The starting design was an antibody Fv aimed at an excisionase family DNA binding protein from Prosthecobacter. Its heavy chain sat across a target loop and the helices beside it, while its light chain lay along the strand that follows.

Target: MPTTDHPIVPTQSDVLLAQKSYRILGKLSEGRDAPMGIKIGGQEVEIPGVLCGILFDALAKVAEGKGVALKSIEEEVSPQEAAELLNVSRPFAARLFDEGAFPSRKVGSHRRALASEVIAYKEREKQARLKALEELAAYDQSLNLGIQ

Starting design: VH: QVQLTESGPGLVAPSQSLSITCTVSGFSLTIVAMHWVRQPPGKGLEWLVVIWGYDGTSYNSALKSRLSISKDNSKSQVFLKMNSLQTDDTAMYYCARKSAMDYWGQGTTLTVSS VL: DIELTQSPATLSVTPGDSVSLSCRASQSVDDNLHWYQQKSHESPRLLIKYISELESGIPSRFSGSGSGTDFTLSINSVETEDFGMYFCQQSDDSSYTFGGGTKLEIK

Folding the sequences together gives this model.
């Protein structure tokens, strides 16, 4: 199976086709994560709903002229690639590798970590942020309502 | 400055459980990995477990069924629990940080004796 | 688990000698091999990380070399404070292991 671990940069014709395809699929789809069938050479193939959501997201981005890439969660990433996944600076990502925010190792001078572990770190940080916001909202509400 | 300090019960009877604490300062447990390592008297070092900054863990496979690690990031404390202690669990217990363990505590001695 | 075998178990030398300590891994650990010194009644001290990176504050008479499965810690002109235990450790797999150690003692 081909992989797209390099970014796909859309041509103008790709953008136009993605816009059309996104609009058409939105009208025909039973939901963004619903399975869909495709027909190739007279044979029907059902696409799992979890992949249909990825397809919709990719079409939306290409329709906006944005590049896309696909990474397996079993693939290893560099600090630069982790920075992109985490939406942080490369120096900050490199610190996370060196300090042990998630499991990592070296091959030569190159740091590596599983993409799944970097994503797990991202999810932990998201949950910690959500918990902090919930605590702040609860405190504000107790001030407004008085504690019974 | 970086500091690591272990504290524990010292003497425990066989079949009981160990609970020991590593208190740290000078760095954040939300980022820095922490390890437990033990050393029986007159013997080598045995790695027990790691807890990563993101709270994931990995255990020594031979001891995994008896070990539990946790931490409290806000108190800067890492906790080790070991169940079903036997006399051969008698050792010095150290905490250490990072994959190449650049800082170690002074250790706390556990004696398992009837 | 990755087994680390250190040899010799004991190495007797006179101060001023140059020595080499061996660590062999049961499978490749790439560059994730570290060396520690432990003196009597002390905690281990990191000497060398990632095969050959000298830790800050460690004398330059210590050096590390090797690759993959075979690693060497070298001490050029042993000093009296260098006597003690030496351990290798791998961090390639998330299940870490230490070698059995080499005792460096005065002849």
């Amino acid at each position: 199976m081909p992989t797209t671990d390099h970014p796909i940069v859309p041509t103008q014709s790709d953008v136009l086709l993605a816009q059309k395809s996104y609009r058409i699929l939105g009208k025909l789809s039973e939901g963004r994560d619903a399975p869909m069938g495709i027909k190739i050479g007279g044979q029907e193939v059902e696409i799992p709903g979890v992949l249909c959501g990825i397809l919709f997201d990719a079409l939306a981005k290409v329709a906006e002229g944005k590049g896309v890439a696909l990474k397996s969660i079993e693939e290893e990433v560099s600090p630069q690639e982790a920075a992109e996944l985490l939406n942080v600076s490369r120096p900050f990502a490199a610190r996370l590798f060196d300090e042990g925010a998630f499991p990592s190792r070296k091959v030569g001078s190159h740091r590596r970590a599983l993409a799944s572990e970097v994503i797990a770190y991202k999810e932990r940080e998201k949950q910690a942020r959500l918990k902090a916001l919930e605590e702040l909202a609860a405190y504000d509400q107790s001030l407004n309502l008085g504690i019974q | 400055q970086v500091q690591l300090t272990e504290s524990g019960p010292g003497l425990v009877a066989p079949s009981q459980s160990l609970s020991i604490t590593c208190t740290v300062s000078g760095f954040s447990l939300t980022i820095v990995a922490m390890h437990w390592v033990r050393q029986p008297p007159g013997k080598g070092l045995e790695w027990l477990v790691v807890i990563w900054g993101y709270d994931g863990t990995s255990y020594n496979s031979a001891l995994k069924s008896r070990l539990s690690i946790s931490k409290d990031n806000s108190k800067s404390q890492v906790f080790l629990k070991m169940n079903s202690l036997q006399t051969d669990d008698t050792a010095m217990y150290y905490c250490a940080r990072k994959s190449a363990m650049d800082y170690w505590g002074q250790g706390t001695t556990l004696t398992v004796s009837s | 688990d990755i087994e680390l075998t250190q040899s010799p178990a004991t190495l007797s030398v006179t101060p001023g000698d140059s020595v080499s300590l061996s660590c062999r891994a049961s499978q490749s650990v790439d560059d994730n091999l570290h060396w520690y010194q432990q003196k009597s009644h002390e905690s281990p001290r990191l000497l060398i990380k990632y095969i050959s990176e000298l830790e800050s504050g460690i004398p330059s008479r210590f050096s590390g070399s090797g690759s993959g499965t075979d690693f060497t810690l070298s001490i050029n002109s042993v000093e009296t404070e260098d006597f003690g235990m030496y351990f290798c450790q791998q961090s390639d797999d998330s299940s870490y292991t230490f070698g059995g150690g080499t005792k460096l003692e005065i002849k």

All structures and binding changes here came from a computer model assessing predicted interfaces, not from measurement. H: and L: mark the binder's heavy and light chains, unprefixed residues belong to the target, and numbering is sequential along each chain.

CDR-H1 and CDR-H2 made backbone hydrogen bonds from Glu99 to Ala101, and H:Trp52 and H:Tyr54 rested against Phe102 and Pro103. Salt bridges joined H:Lys98 to Glu99 and H:Asp55 to Arg124, and light-chain acids paired with Arg105 and Lys106. Each trial was built on and compared with the best design so far, the baseline.

Trial 1 was H:Tyr54Leu, in CDR-H2. For this variant, we'd expect binding to be far weaker than the baseline's. The tyrosine had touched Phe102, Pro103, Glu117, Ala120 and Tyr121, and hydrogen-bonded to Glu117 and the Ala101 backbone. With leucine, the model could not place the binder reliably. Leucine has neither the flat ring nor the hydroxyl, so it probably could not span this site between loop and helix.

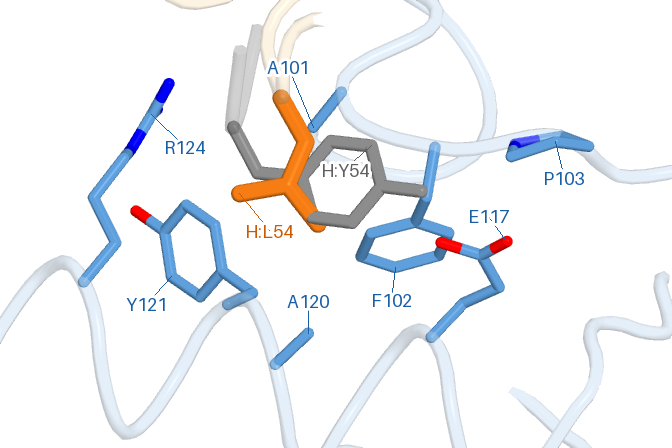
H:Tyr54Leu among target residues including Phe102, Pro103, Glu117 and Tyr121, with the old side chain gray, the new one orange and the target blue. Dashes in these pictures mark polar contacts in a single prediction; some don't hold up in repeat predictions, and the text doesn't count them.

In trial 2, the L:Asp92Phe variant, altered in CDR-L3, was predicted to engage the target more strongly than the baseline did. The aspartate's salt bridge to Arg105 gave way to packing against that arginine and a hydrogen bond from the binder's backbone. Nearby, L:Asp30 lost its own Arg105 salt bridge and its Val107 contact, and L:Asp31 lost a hydrogen bond to Gly108. Arginine offers a broad surface to an aromatic ring, which may have been worth more than exposed charge pairs. The change was carried forward.

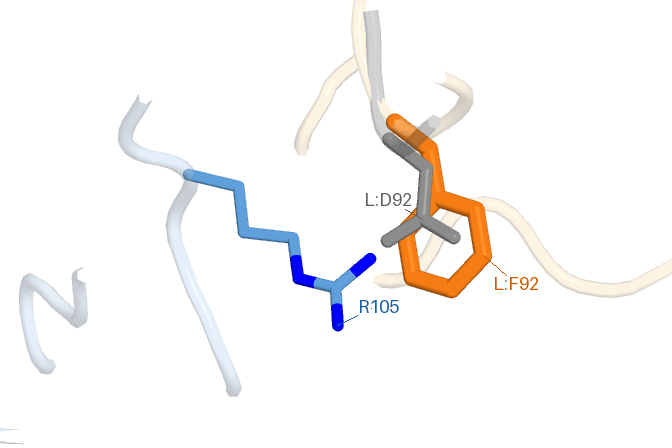
L:Asp92Phe beside the target's Arg105.

Trial 3 combined H:Tyr54Trp, L:Asn32Tyr, L:Tyr50Arg and L:Ser91Asp. With these in the sequence, predicted affinity was much lower, and no dependable complex emerged. Tryptophan lacks the hydroxyl of H:Tyr54, L:Asn32 had bonded to the Lys106 backbone, and L:Tyr50 had leaned on Lys106, where arginine would bring a like charge. L:Ser91 had only grazed Arg105. The blame could not be pinned on any one change.

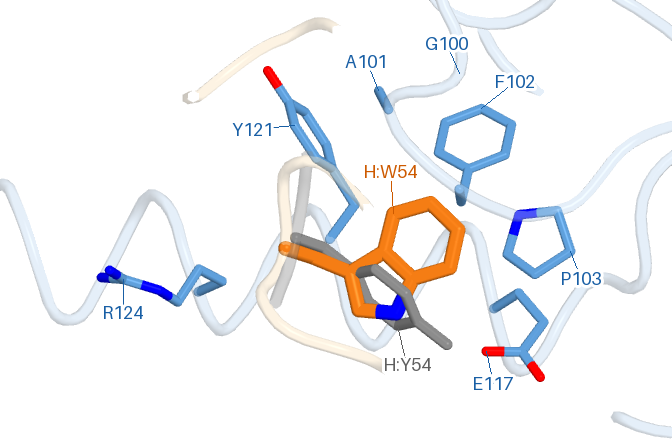
H:Tyr54Trp, overlaid on the earlier design's pose, near the target's Phe102, Pro103, Glu117 and Tyr121.

Trial 4 made the single change L:Asn32Gln in CDR-L1, and we'd expect far weaker binding than the baseline's. The asparagine had nestled against Arg105 and Lys106 while hydrogen-bonding to the Lys106 backbone. Glutamine carries the same amide one carbon further out, yet left the binding pose uncertain. That suggests side-chain length mattered this close to the strand.

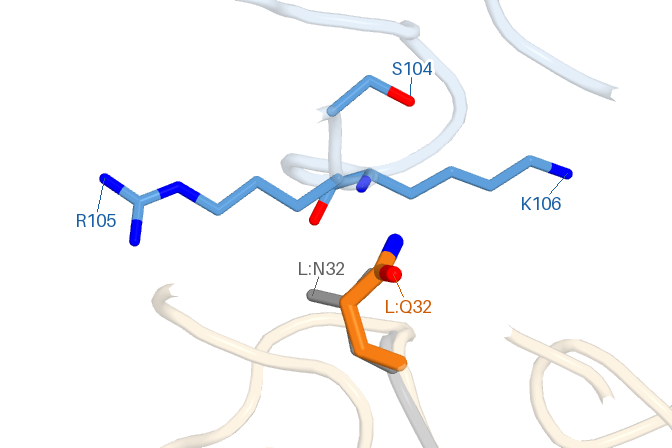
L:Asn32Gln, overlaid on the earlier design's pose, beside the target's Ser104, Arg105 and Lys106.

Trial 5's variant, carrying H:Ile31Leu, H:Val32Glu, H:Asp55Ala and L:Glu53Lys, was predicted to engage the target much less strongly, with no trustworthy placement. H:Ile31 had touched Leu96 and Glu99, and H:Val32 had touched Glu99. The changes removed the acids that paired with Arg124 and Lys106, and would set an acid by Glu99 and a lysine by Lys106. Charge mismatch is a plausible cause, though no change was isolated.

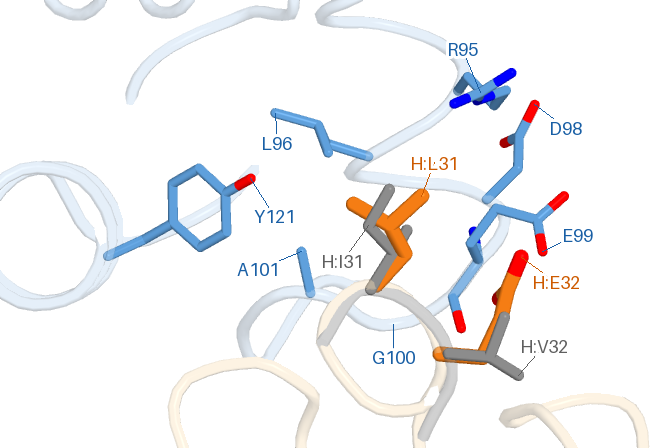
H:Ile31Leu and H:Val32Glu, overlaid on the earlier design's pose, near the target's Leu96, Asp98 and Glu99.

Trial 6 introduced L:Ser91Asn in CDR-L3, and predicted affinity fell. Serine had brushed Arg105, and asparagine brushed Ser104 instead. Such marginal contacts did not explain the loss, and the serine stayed.

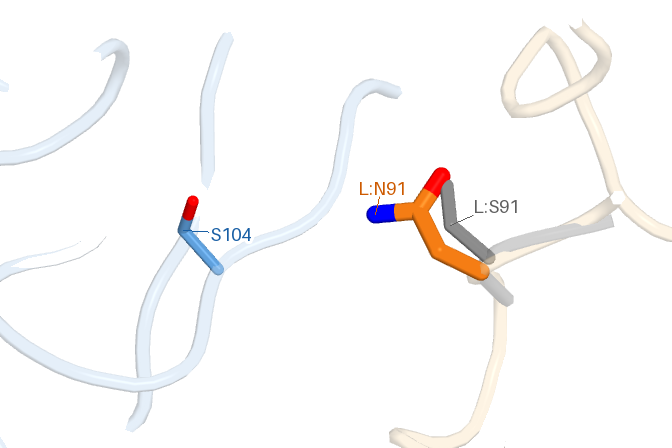
L:Ser91Asn beside the target's Ser104.

For trial 7's H:Val32Thr variant, in CDR-H1, we'd expect stronger binding than the baseline's. Valine had simply rested against Glu99, whereas threonine hydrogen-bonded to it. Threonine keeps valine's branched shape but swaps a methyl for a hydroxyl, which likely suited the acidic neighbor. H:Ala33 also gained a backbone hydrogen bond with Gly100, and L:Asp30 and L:Asp31 recovered their contacts with Val107 and Gly108, respectively. This became the baseline.

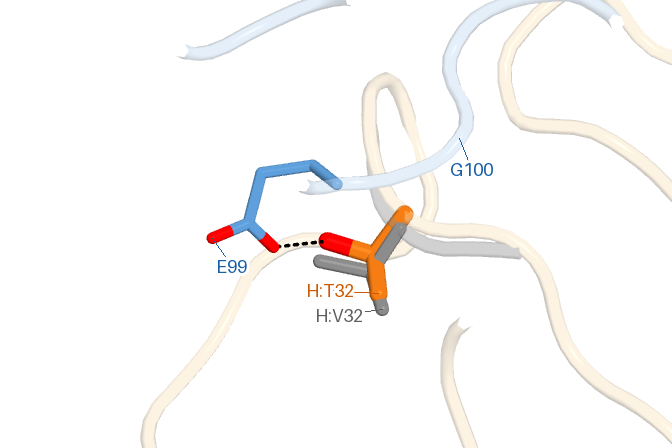
H:Val32Thr beside the target's Glu99 and Gly100.

In trial 8, the H:Met101Ile variant was predicted to engage the target about as strongly as the baseline did. Neither side chain at this CDR-H3 position made lasting contact with the target, so there was probably little to gain or lose. Methionine was retained.

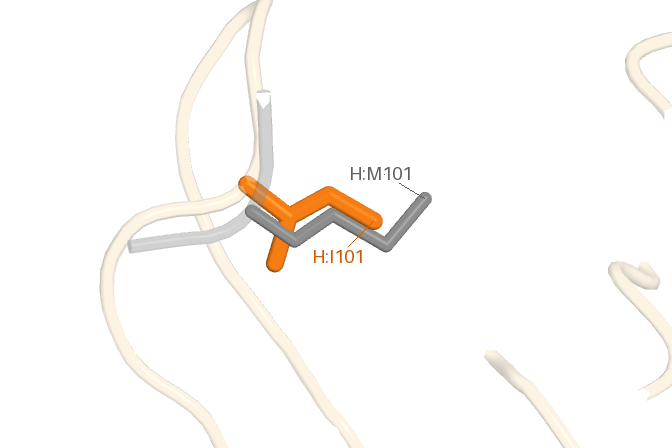
H:Met101Ile, with no target residue close enough to be drawn.

Trial 9 put L:Ile51Thr into CDR-L2, and predicted affinity was essentially unchanged. Neither residue touched the target consistently. The L:Asp30 contact with Val107 and the L:Asp31 bond to Gly108 disappeared again, hinting that this edge of the interface contributed little. The baseline stayed as it was.

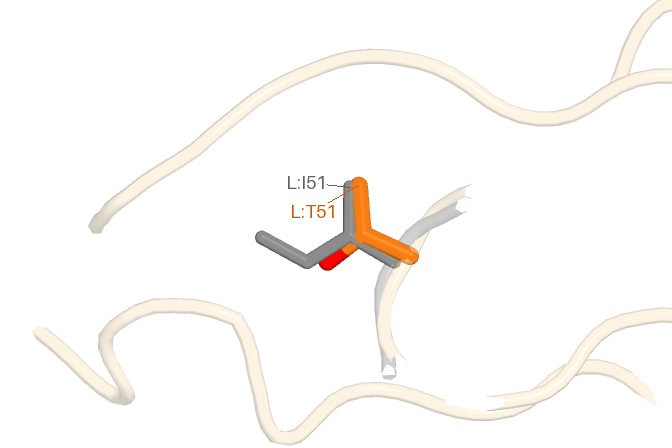
L:Ile51Thr, with no target residue within drawing range.

Trial 10 brought together H:Tyr54Pro, H:Lys98Arg, L:Asp31Glu and L:Tyr50Ile, for which we'd expect much weaker binding. The model found no convincing arrangement. Proline removes both the aromatic ring and the backbone NH at H:54, making it a natural suspect. But the other changes also altered the salt-bridge partner of Glu99, a residue contacting Lys106 through Gly108, and the ring against Lys106, so the cause remained open.

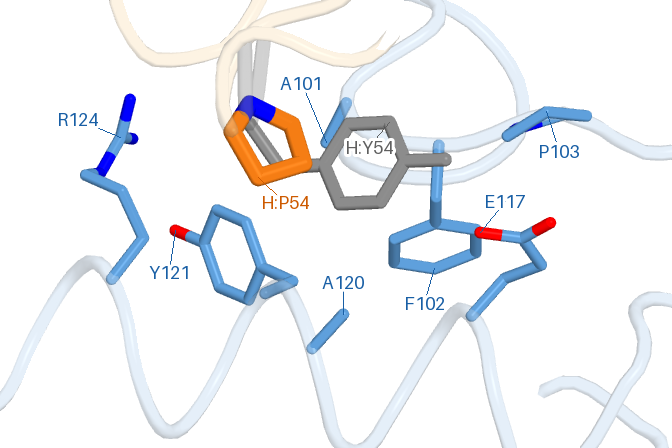
H:Tyr54Pro, overlaid on the earlier design's pose, among the target's Ala101, Phe102, Pro103, Glu117 and Tyr121.

In trial 11, the H:Gly53Phe variant, altered in CDR-H2, was predicted to engage the target far less strongly. The glycine's backbone had hydrogen-bonded to Gly100, Ala101 and Arg124, and with phenylalanine the binder had no reliable position. Backbones pairing this closely probably left no room for a ring, and the loop may also have needed glycine's flexibility.

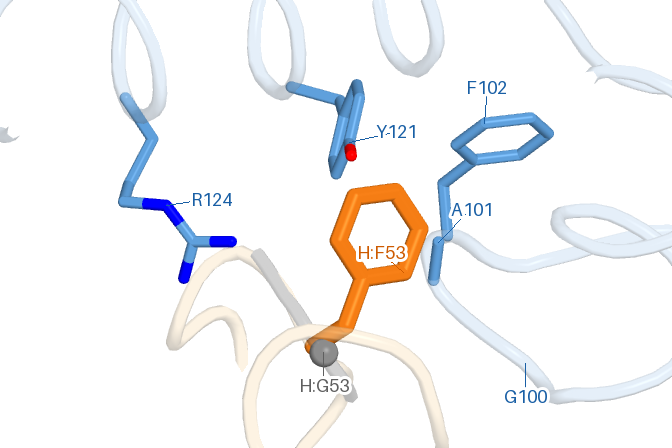
H:Gly53Phe, overlaid on the earlier design's pose, near the target's Gly100, Ala101, Phe102 and Arg124.

Trial 12 made the changes H:Thr30Leu, H:Gly53Tyr, H:Lys98His and L:Asn32Arg. Predicted affinity dropped sharply, and the complex could not be modelled with confidence. H:Thr30 had bonded to Arg124 through its backbone, and histidine, usually uncharged, would be a poor substitute in the Glu99 salt bridge. Larger residues at H:53 and L:32 had each been costly alone, so either might have sufficed here.

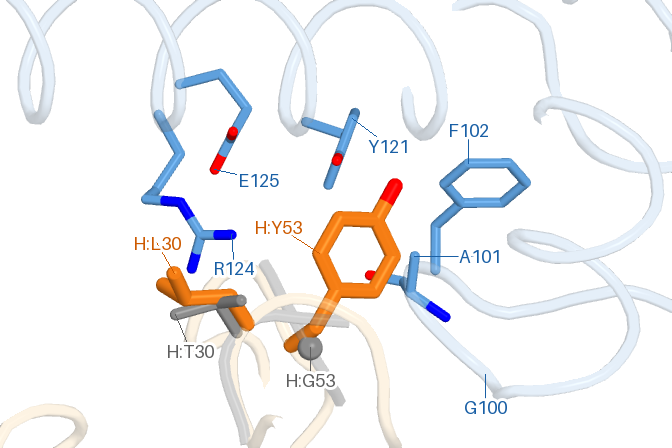
H:Gly53Tyr and H:Thr30Leu, overlaid on the earlier design's pose, near the target's Ala101, Tyr121, Arg124 and Glu125.

Trial 13 combined H:Met34Val, H:Ser99Asn, H:Ala100Val and L:Ile51Thr, and we'd expect binding to be stronger than the baseline's. None of the old residues had held a steady target contact, and of the new ones only H:Asn99, in CDR-H3, did. It made a backbone hydrogen bond with Asp98 and bonded to both the backbone and side chain of Ser104. Elsewhere, H:Ile31 traded Glu99 for Tyr121, and L:Asp30 left Val107 and took over the Gly108 bond from L:Asp31.

An amide that reaches further than serine and can both donate and accept hydrogen bonds is the likeliest explanation, especially as L:Ile51Thr had been neutral alone. Still, the asparagine was never tested separately. All four changes were carried forward.

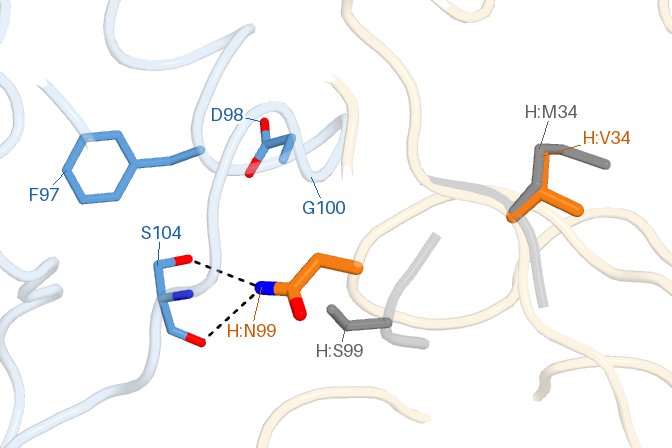
H:Ser99Asn and H:Met34Val near the target's Phe97, Asp98, Gly100 and Ser104.

Trial 14's variant, with H:Ile31Trp, H:Gly53Trp, H:Asn99Lys and L:Phe92Trp, was predicted to engage the target much less strongly, and its placement was unresolved. Bulkier residues replaced the isoleucine against Leu96 and Tyr121, the glycine against the target loop, the amide at Ser104 and the ring on Arg105. Crowding at H:53 would fit the earlier results, so little could be concluded about the other changes.

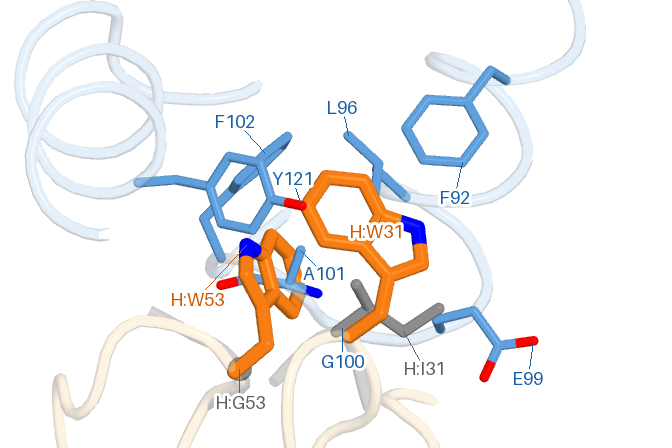
H:Ile31Trp and H:Gly53Trp, overlaid on the earlier design's pose, near the target's Leu96, Gly100, Ala101 and Tyr121.

Trial 15 placed L:Asp30Leu in CDR-L1, and predicted affinity stayed about the same. The aspartate's hydrogen bond to the Gly108 backbone was exchanged for leucine packing against Val107, while H:Tyr54 lost touch with Pro103. The gains and losses apparently balanced, and the aspartate was kept.

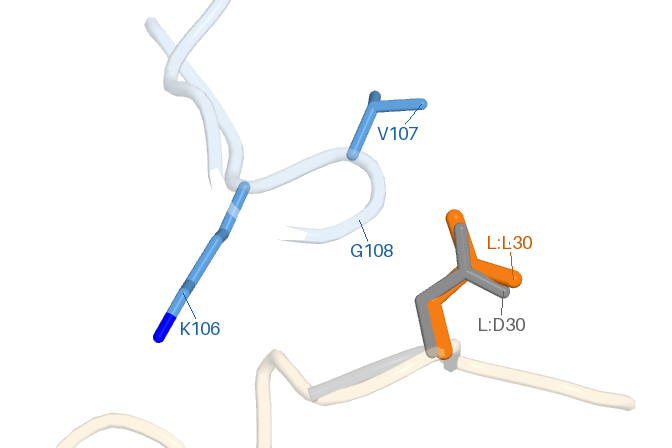
L:Asp30Leu beside the target's Lys106, Val107 and Gly108.

For trial 16's combination of H:Ile31Arg, H:Thr32Asn, H:Gly53Trp and L:Asn32Trp, we'd expect far weaker binding than the baseline's. No credible pose was obtained. The changes put a charge where isoleucine had met Leu96 and Tyr121, replaced the hydroxyl bonded to Glu99, and added large rings at both backbone-hugging positions, H:53 and L:32. Crowding was again plausible, but the effects could not be separated.

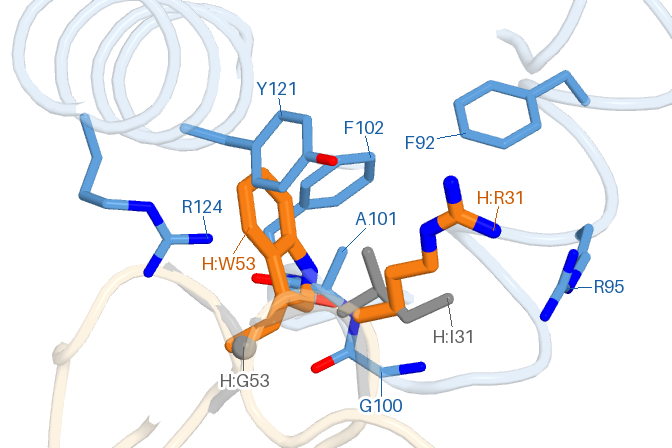
H:Gly53Trp and H:Ile31Arg, overlaid on the earlier design's pose, near the target's Arg95, Gly100, Ala101 and Tyr121.

The best design overall came from trial 13 and carried H:Val32Thr, H:Met34Val, H:Ser99Asn, H:Ala100Val, L:Ile51Thr and L:Asp92Phe. It had a confidently modelled interface and was predicted to bind far more strongly than the start.

Final design: VH: QVQLTESGPGLVAPSQSLSITCTVSGFSLTITAVHWVRQPPGKGLEWLVVIWGYDGTSYNSALKSRLSISKDNSKSQVFLKMNSLQTDDTAMYYCARKNVMDYWGQGTTLTVSS VL: DIELTQSPATLSVTPGDSVSLSCRASQSVDDNLHWYQQKSHESPRLLIKYTSELESGIPSRFSGSGSGTDFTLSINSVETEDFGMYFCQQSFDSSYTFGGGTKLEIK

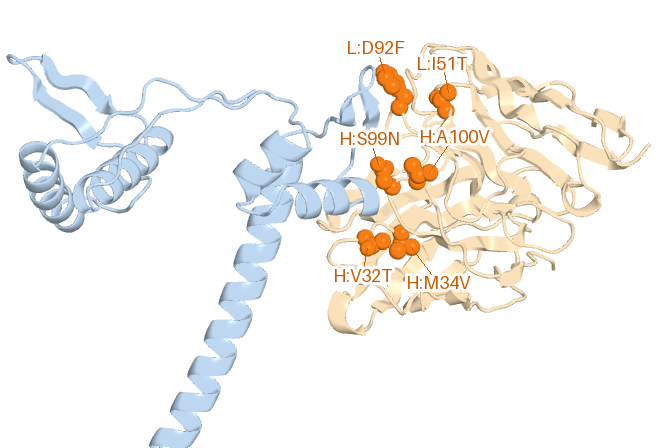
The whole final complex, with the target pale blue, the binder pale orange and the side chains that differ from the start as orange spheres.

Against this target, the predictions favored close backbone pairing from Glu99 to Ala101, with glycine at H:53 and tyrosine at H:54 reaching between Phe102 and the helix bearing Glu117 and Tyr121. They favored short polar side chains where hydrogen bonds were within reach: threonine at H:32 for Glu99, asparagine at L:32 for the Lys106 backbone and, less certainly, asparagine at H:99 for Ser104. At L:92, phenylalanine against Arg105 was preferred to an acid.

The best design also kept H:Ile31 and H:Trp52 on hydrophobic patches, L:Tyr50 on Lys106, and salt bridges from H:Lys98, H:Asp55 and L:Glu53, although none was tested alone. L:30, L:51 and H:101 tolerated the substitutions tried. The predictions argued against adding bulk at H:53, lengthening L:32, replacing H:Tyr54 or putting asparagine at L:91, and, more tentatively, against setting like charges beside Glu99 or Lys106.